# Swapping residues in a nanobody against ribosomal protein uS9

The target is bacterial small ribosomal subunit protein uS9.

Target sequence: MVQKSDDNKARAVGRRKTASARVRIMPGKGKIVINDKEINVYFTTKLLQERVFAPLVTVGKEKTIDVSVKVVGGGVHGQADAVCHGIARALVEWNIELRPVLKAGRFLTRDPRAKERKKPGLHKARRAHQWRKR

Starting nanobody, numbered sequentially rather than by an antibody scheme: QLQLVETGGGLVKPGGSLRLSCVVSGFTLNDYSMAWVRQAPGKELEWVSSIYAEGGFSYYEDSVKGRFTISTDNAKNTLYLQMSSLKPEDTAVYYCARGGDSYPPFEYWGQGTQVTVSS

Co-folded model of the target and the binder:
Amino acid sequence: MVQKSDDNKARAVGRRKTASARVRIMPGKGKIVINDKEINVYFTTKLLQERVFAPLVTVGKEKTIDVSVKVVGGGVHGQADAVCHGIARALVEWNIELRPVLKAGRFLTRDPRAKERKKPGLHKARRAHQWRKR
Amino acid sequence: QLQLVETGGGLVKPGGSLRLSCVVSGFTLNDYSMAWVRQAPGKELEWVSSIYAEGGFSYYEDSVKGRFTISTDNAKNTLYLQMSSLKPEDTAVYYCARGGDSYPPFEYWGQGTQVTVSS
């Protein structure tokens, strides 16, 4: 059985403590919708909004990618962290060339303050692509 | 028409400071993510900092947090990187870069400016 996904879209799950964010990204104009609400309606403080924008701004894609998120669990700060993590993972699924920058910003770990707690398989496959100046 | 020009690099002792400038033309600086990216001799490109001035957001790689400050002056079409508490490991060519409409990552780059931190 061959499964085919839309090459212009990507999905990932982000997590922080008990918060879980199912993230979908697609080409667009930078619209971010979280649980069917605009980002500034769902996350009411600039601090939370800043967290959600971080992976997009870091790779220069905040105006060209739309984001749709279903987030559950945890408190509002954990949810923002889960969304940030999920967006970063979706960006790597969409374009592997973004991975070096997202890793440098520490967006690809569930807990950016923590040491590695287990040996994730992705670390063994790390650095599949080198970042090139275009 | 689109141009990014970095200046302000030089030789500095550990603990010193430098301010890098990137003068842009051909676009409105605040409408895009702008970034500083560096490359040390024999090393890969390393993201340093990004700013999205319209949204009021700036972000830093862990090793430069608290030491570097990214900022913009839209009236002068200039992106800045204020560097302080410089360390030998900050030695690199520093590039100014702009986020792209369709190509990943950062589409447009300057020529770079050399920063050397040594005794």

Every structure and binding effect here is computed rather than measured.

## S50->T/Y59->L/S102->D

Problem: In CDR2, S50 and Y59 hydrogen-bond to the target's backbone and lean on its V57. In CDR3, S102 grazes target K61. Does this design lose predicted affinity?

Solution: Yes, a great deal, and no reliable complex emerges. Leucine cannot supply tyrosine's hydrogen bond, which may contribute. The starting nanobody remains the parent, the design we build on.

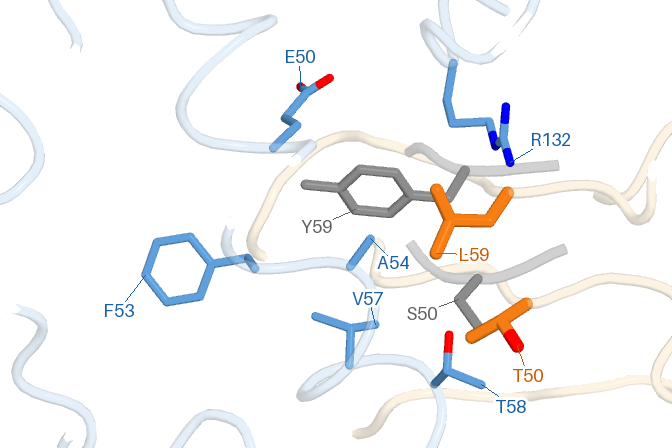
Y59->L and S50->T near target E50, V57 and T58, with old side chains gray, new ones orange and target residues blue. The close-ups each come from a single predicted structure, whose polar contacts are dashed; some don't hold up in repeat predictions, and the text doesn't count them.

## G100->R/D101->N/P105->N

Problem: In CDR3, G100 and D101 skim target T64, while P105 rests against target L98 and W131. How do these swaps change predicted affinity?

Solution: They probably lower it sharply, leaving the placement uncertain. Polar asparagine may suit proline's hydrophobic surroundings poorly. We keep the parent.

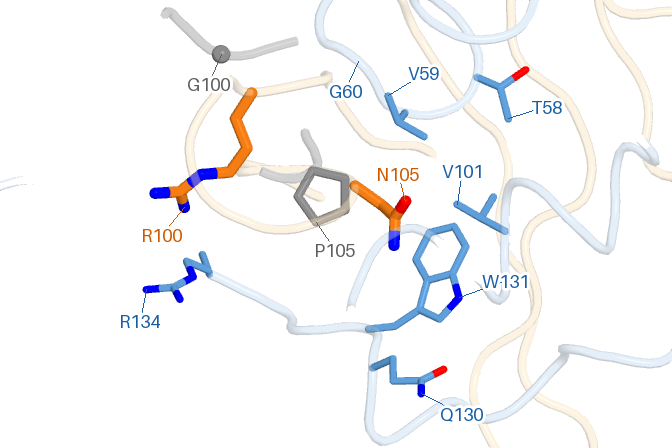
P105->N and G100->R near target V59, G60 and W131.

## Y52->L/Y103->E/P104->G

Problem: CDR2's Y52 lies against target V57, E62 and K63. CDR3's Y103 and P104 brush target K61. Is predicted binding worse or better?

Solution: Much worse, so the parent stays. Without a dependable structure, contacts cannot tell us which swap matters.

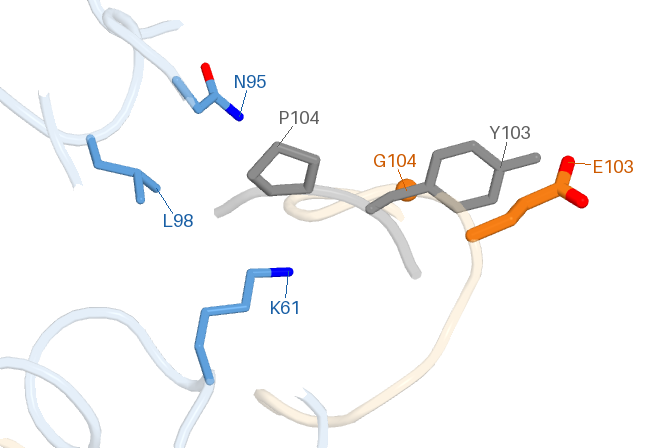
Y103->E and P104->G, overlaid on the parent's pose, near target K61, N95 and L98.

## S33->Q/F57->K/P105->M

Problem: CDR1's S33 hydrogen-bonds to target E62, CDR2's F57 covers target Q49, E50 and F53, and P105 meets target L98. Do these swaps leave predicted affinity intact?

Solution: No, it drops steeply, with no convincing fit. Disturbing all three loops together may be too much. The parent stands.

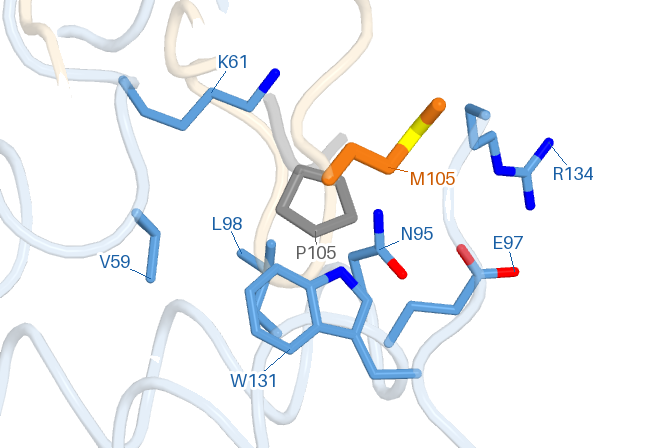
P105->M, overlaid on the parent's pose, near target V59, L98 and W131.

## Y32->H/F57->M/P105->G

Problem: CDR1's Y32 hardly reaches target E62, whereas F57 and P105 sit against target F53 and L98, respectively. What do you think: is this design predicted to hold the target more firmly than the parent?

Solution: No, far less firmly, and we discard it. Its placement is unresolved, perhaps because the rings at 57 and 105 are gone.

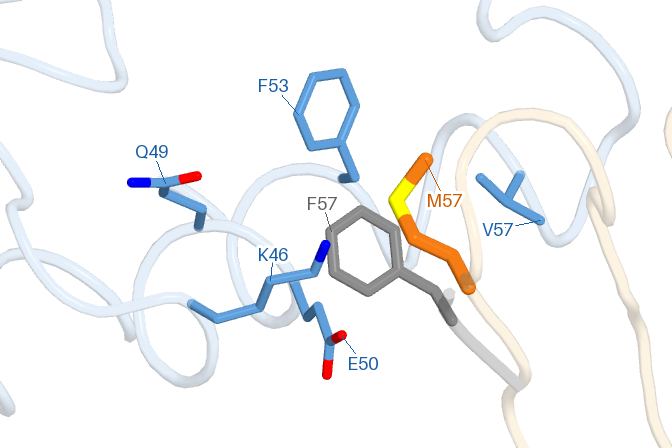
F57->M beside target Q49, E50 and F53.

## Y52->V/D101->E

Problem: Y52 contacts target V57, E62 and K63, while D101 only grazes target T64. Does this design lose predicted affinity?

Solution: Yes, heavily, and no clear binding mode appears. Short, beta-branched valine may fit position 52 poorly, though its effect is not isolated. Neither swap is kept.

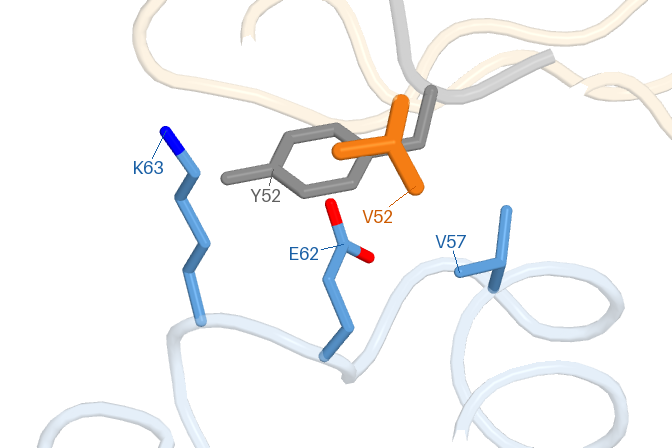
Y52->V beside target V57, E62 and K63.

## F57->H/G100->D/D101->N

Problem: F57 lies along the target helix bearing F53, and G100 and D101 skirt the loop around target T64. How do these swaps change predicted affinity?

Solution: They probably lower it greatly, so we keep the parent. With no trustworthy complex, polarity at 57 and lost flexibility at 100 are only suspects.

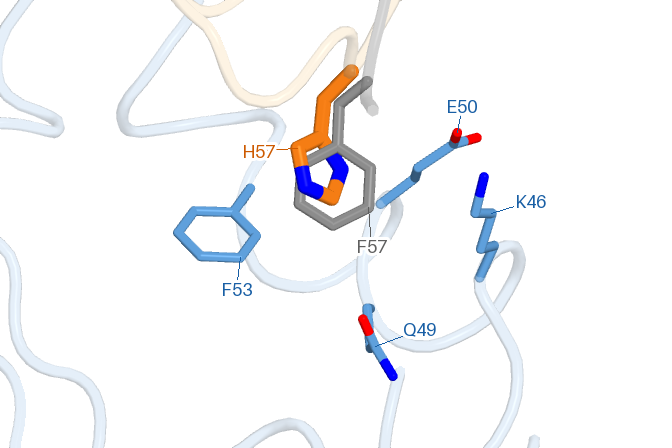
F57->H near target Q49, E50 and F53.

## S33->A/S50->F

Problem: S33 hydrogen-bonds to target E62, and S50 to the backbone of target T58. Is predicted binding worse or better without these serines?

Solution: Far worse, with no settled arrangement. Both hydroxyls disappear, and phenylalanine may be too bulky here. The parent stays.

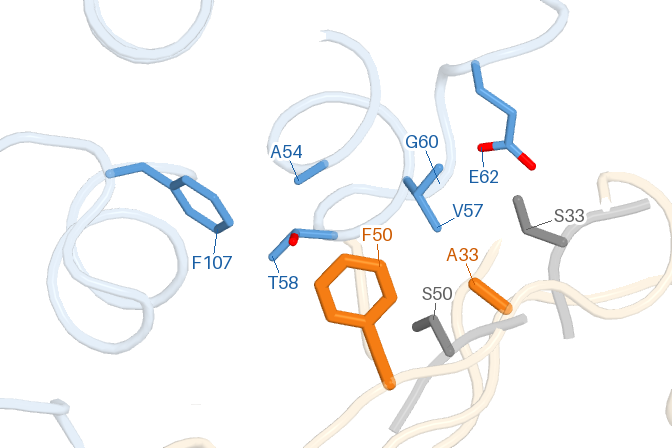
S50->F and S33->A near target V57, T58 and E62.

## Y52->L/S58->A/P104->G

Problem: Y52 rests on target V57, E62 and K63. CDR2's S58 brushes target E50, and P104 skims target K61 and N95. Do these swaps leave predicted affinity intact?

Solution: No, it falls sharply, and we drop the design. Y52->L and P104->G again fare badly together on this parent, but no reliable structure explains why.

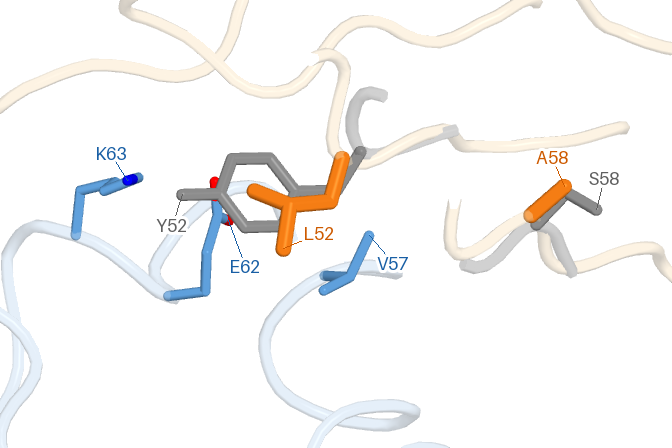
Y52->L and S58->A, with target V57, E62 and K63.

## Y52->L/G55->K/Y103->E

Problem: Y52 contacts target V57, E62 and K63, nearby G55 scarcely reaches target K46, and Y103 grazes target K61. Would you expect a firmer hold than the parent's?

Solution: Yes, the predicted hold is far firmer, and this design becomes the parent. L52 still meets target V57, K55 lies against target F53, and E103 forms a salt bridge with target K61. The backbones of binder S58 and G100 gain hydrogen bonds, although S50 loses its contacts.

Lysine's hydrocarbon stem suits an aromatic ring, and the charge pair plausibly helps. Since Y52->L/Y103->E fares badly alongside P104->G, the accompanying swap seems to matter.

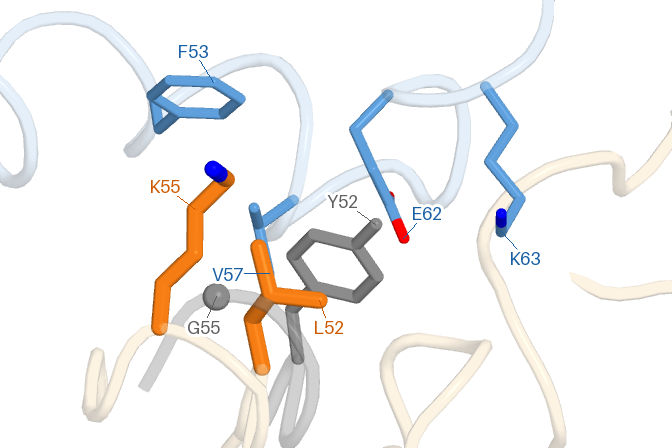
Y52->L and G55->K near target F53, V57, E62 and K63.

## Y59->F/G99->R

Problem: Y59 hydrogen-bonds to the backbone of target E50, while CDR3's G99 lightly touches target G60 and E62. Does this design lose predicted affinity against the new parent?

Solution: Yes, a lot, and we discard it. F59 still packs but cannot make that bond. R99 reaches the backbone of target V57, yet the nanobody shifts, and its framework W47 leaves target T58 and V101. These losses probably outweigh the gains.

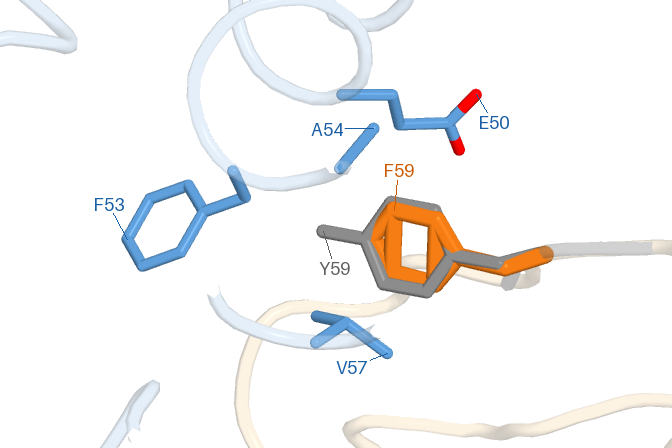
Y59->F near target E50, A54 and V57, with the parent overlaid on the new pose.

## S33->R/S58->Y

Problem: S33 hydrogen-bonds to target E62, and the backbone of S58 to target E50. How do these swaps change predicted affinity?

Solution: They probably lower it, so the parent stays. R33 forms a salt bridge with target E62, and Y58 keeps the backbone bond. However, the nanobody moves and its W47 loses target T58, V101 and A104, perhaps the price of accommodating larger residues.

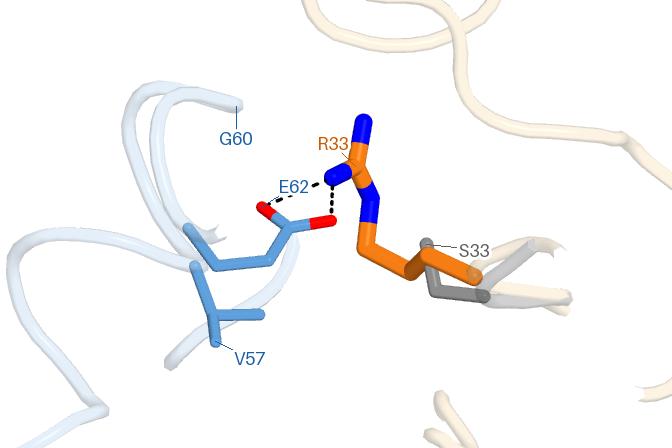
S33->R near target V57, G60 and E62, with the parent overlaid on the new pose.

## G100->R/S102->K

Problem: In this parent, G100 and S102 use their backbones to hydrogen-bond with the target loop from G60 to K63. Is predicted binding worse or better with these swaps?

Solution: Worse, and neither is kept. The nanobody shifts, and both new residues merely graze the loop. Long, positive side chains near target K61 may prevent a close backbone approach.

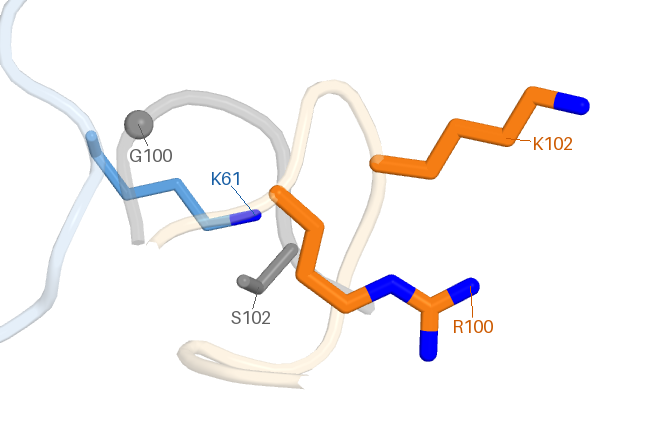
G100->R and S102->K beside target K61, with the parent overlaid on the new pose.

## K55->R/Y59->R/F106->W

Problem: K55 meets target F53, Y59 covers target E50, A54 and V57, and CDR3's F106 now only brushes target T58 to G60. Do these swaps leave predicted affinity intact?

Solution: No, it drops greatly, and the parent stands. R55 retains target F53, and W106 settles against target V59, G60 and W131. R59, however, loses tyrosine's hydrogen bond and approaches target R51, so repulsion may contribute.

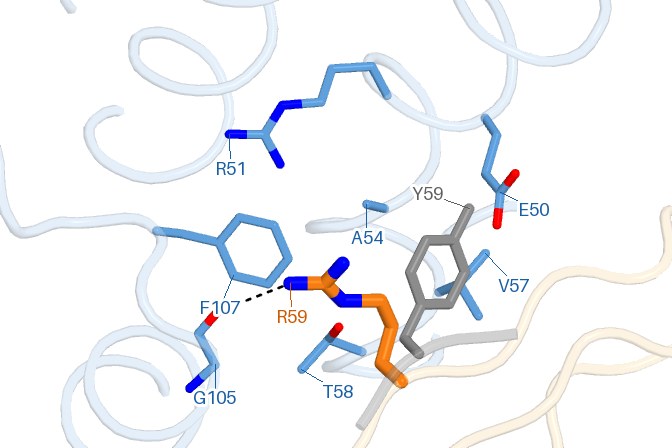
Y59->R near target E50, R51, A54 and F107.

## E54->K/P104->G

Problem: CDR2's E54 has no lasting contact in this parent, and P104 just reaches target E97. What is your guess: is the target held more firmly?

Solution: Yes, more firmly by prediction, and this design becomes the parent. The backbone of G104 hydrogen-bonds to target K61, and S50 regains target V57 and T58, though binder D31, S33 and S58 lose backbone bonds. Glycine may let CDR3 settle differently in this background. K54 sits near the like-charged target K63, which does not explain the gain.

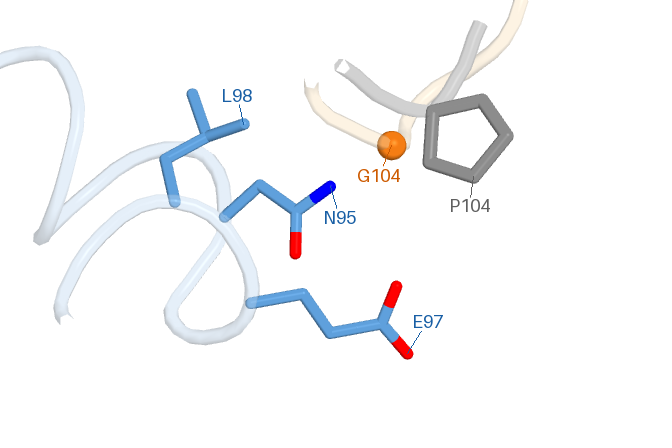
P104->G near target N95, E97 and L98.

## Y32->A/S50->R/G104->D

Problem: Y32 now leans on target K63, S50 bonds to target T58, and G104 to target K61. Does this design lose predicted affinity?

Solution: Yes, severely, with no credible complex. Arginine may crowd serine's site, and aspartate may restrict the loop. We keep the parent.

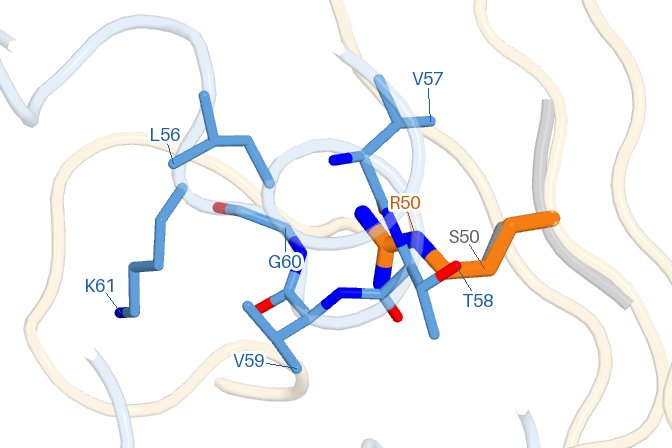
S50->R, overlaid on the parent's pose, near target V57 and T58.

## S50->G/G99->R/G100->P

Problem: S50 bonds to target T58, G99 skims target G60, and the backbone of G100 bonds to target K61. How do these swaps change predicted affinity?

Solution: They probably lower it sharply, leaving the placement in doubt. Losing serine's hydroxyl and stiffening CDR3 could both hurt. The parent stays.

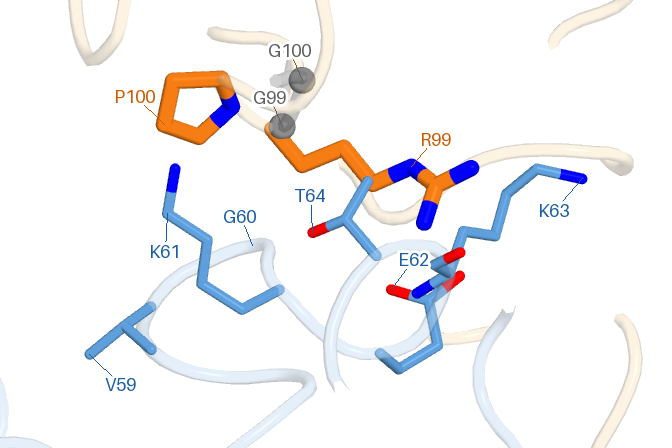
G99->R and G100->P, overlaid on the parent's pose, near target G60, K61 and E62.

## What this target wants from a binder

The best design carries Y52->L/E54->K/G55->K/Y103->E/P104->G and is predicted to bind far better than the start.

Final sequence: QLQLVETGGGLVKPGGSLRLSCVVSGFTLNDYSMAWVRQAPGKELEWVSSILAKKGFSYYEDSVKGRFTISTDNAKNTLYLQMSSLKPEDTAVYYCARGGDSEGPFEYWGQGTQVTVSS

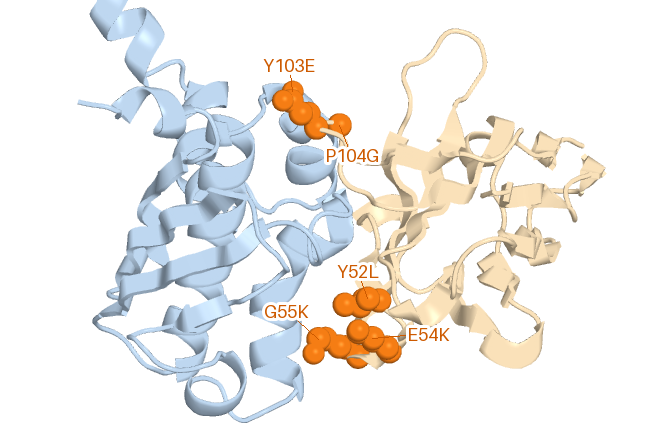
The final complex, with the target pale blue, the binder pale orange and side chains that differ from the start as orange spheres.

Along the target helix from Q49 to V59, the predictions favor aromatic binder residues at 47, 57 and 59, with leucine at 52 and lysine at 55. They also favor the hydroxyls of binder S50 and Y59, which bond to the target's backbone, and a small serine at 33. Framework D62 adds a salt bridge with target R106.

In CDR3, they favor small residues at 100, 102 and 104, whose backbones bond to target K61, alongside glutamate at 103. Hydrophobic P105 and F106 cover target V59, with the proline also reaching target L98 and V101.

Designs with bulk at 33, 50, 99 or 100, arginine at 59, or replacements for F57 or P105 are predicted to fare worse, as are those that pull W47 away. These lessons are tentative because the swaps come in groups, and context matters: Y52->L/Y103->E/P104->G does badly on the starting nanobody, yet with lysines added at 54 and 55 it makes the best design.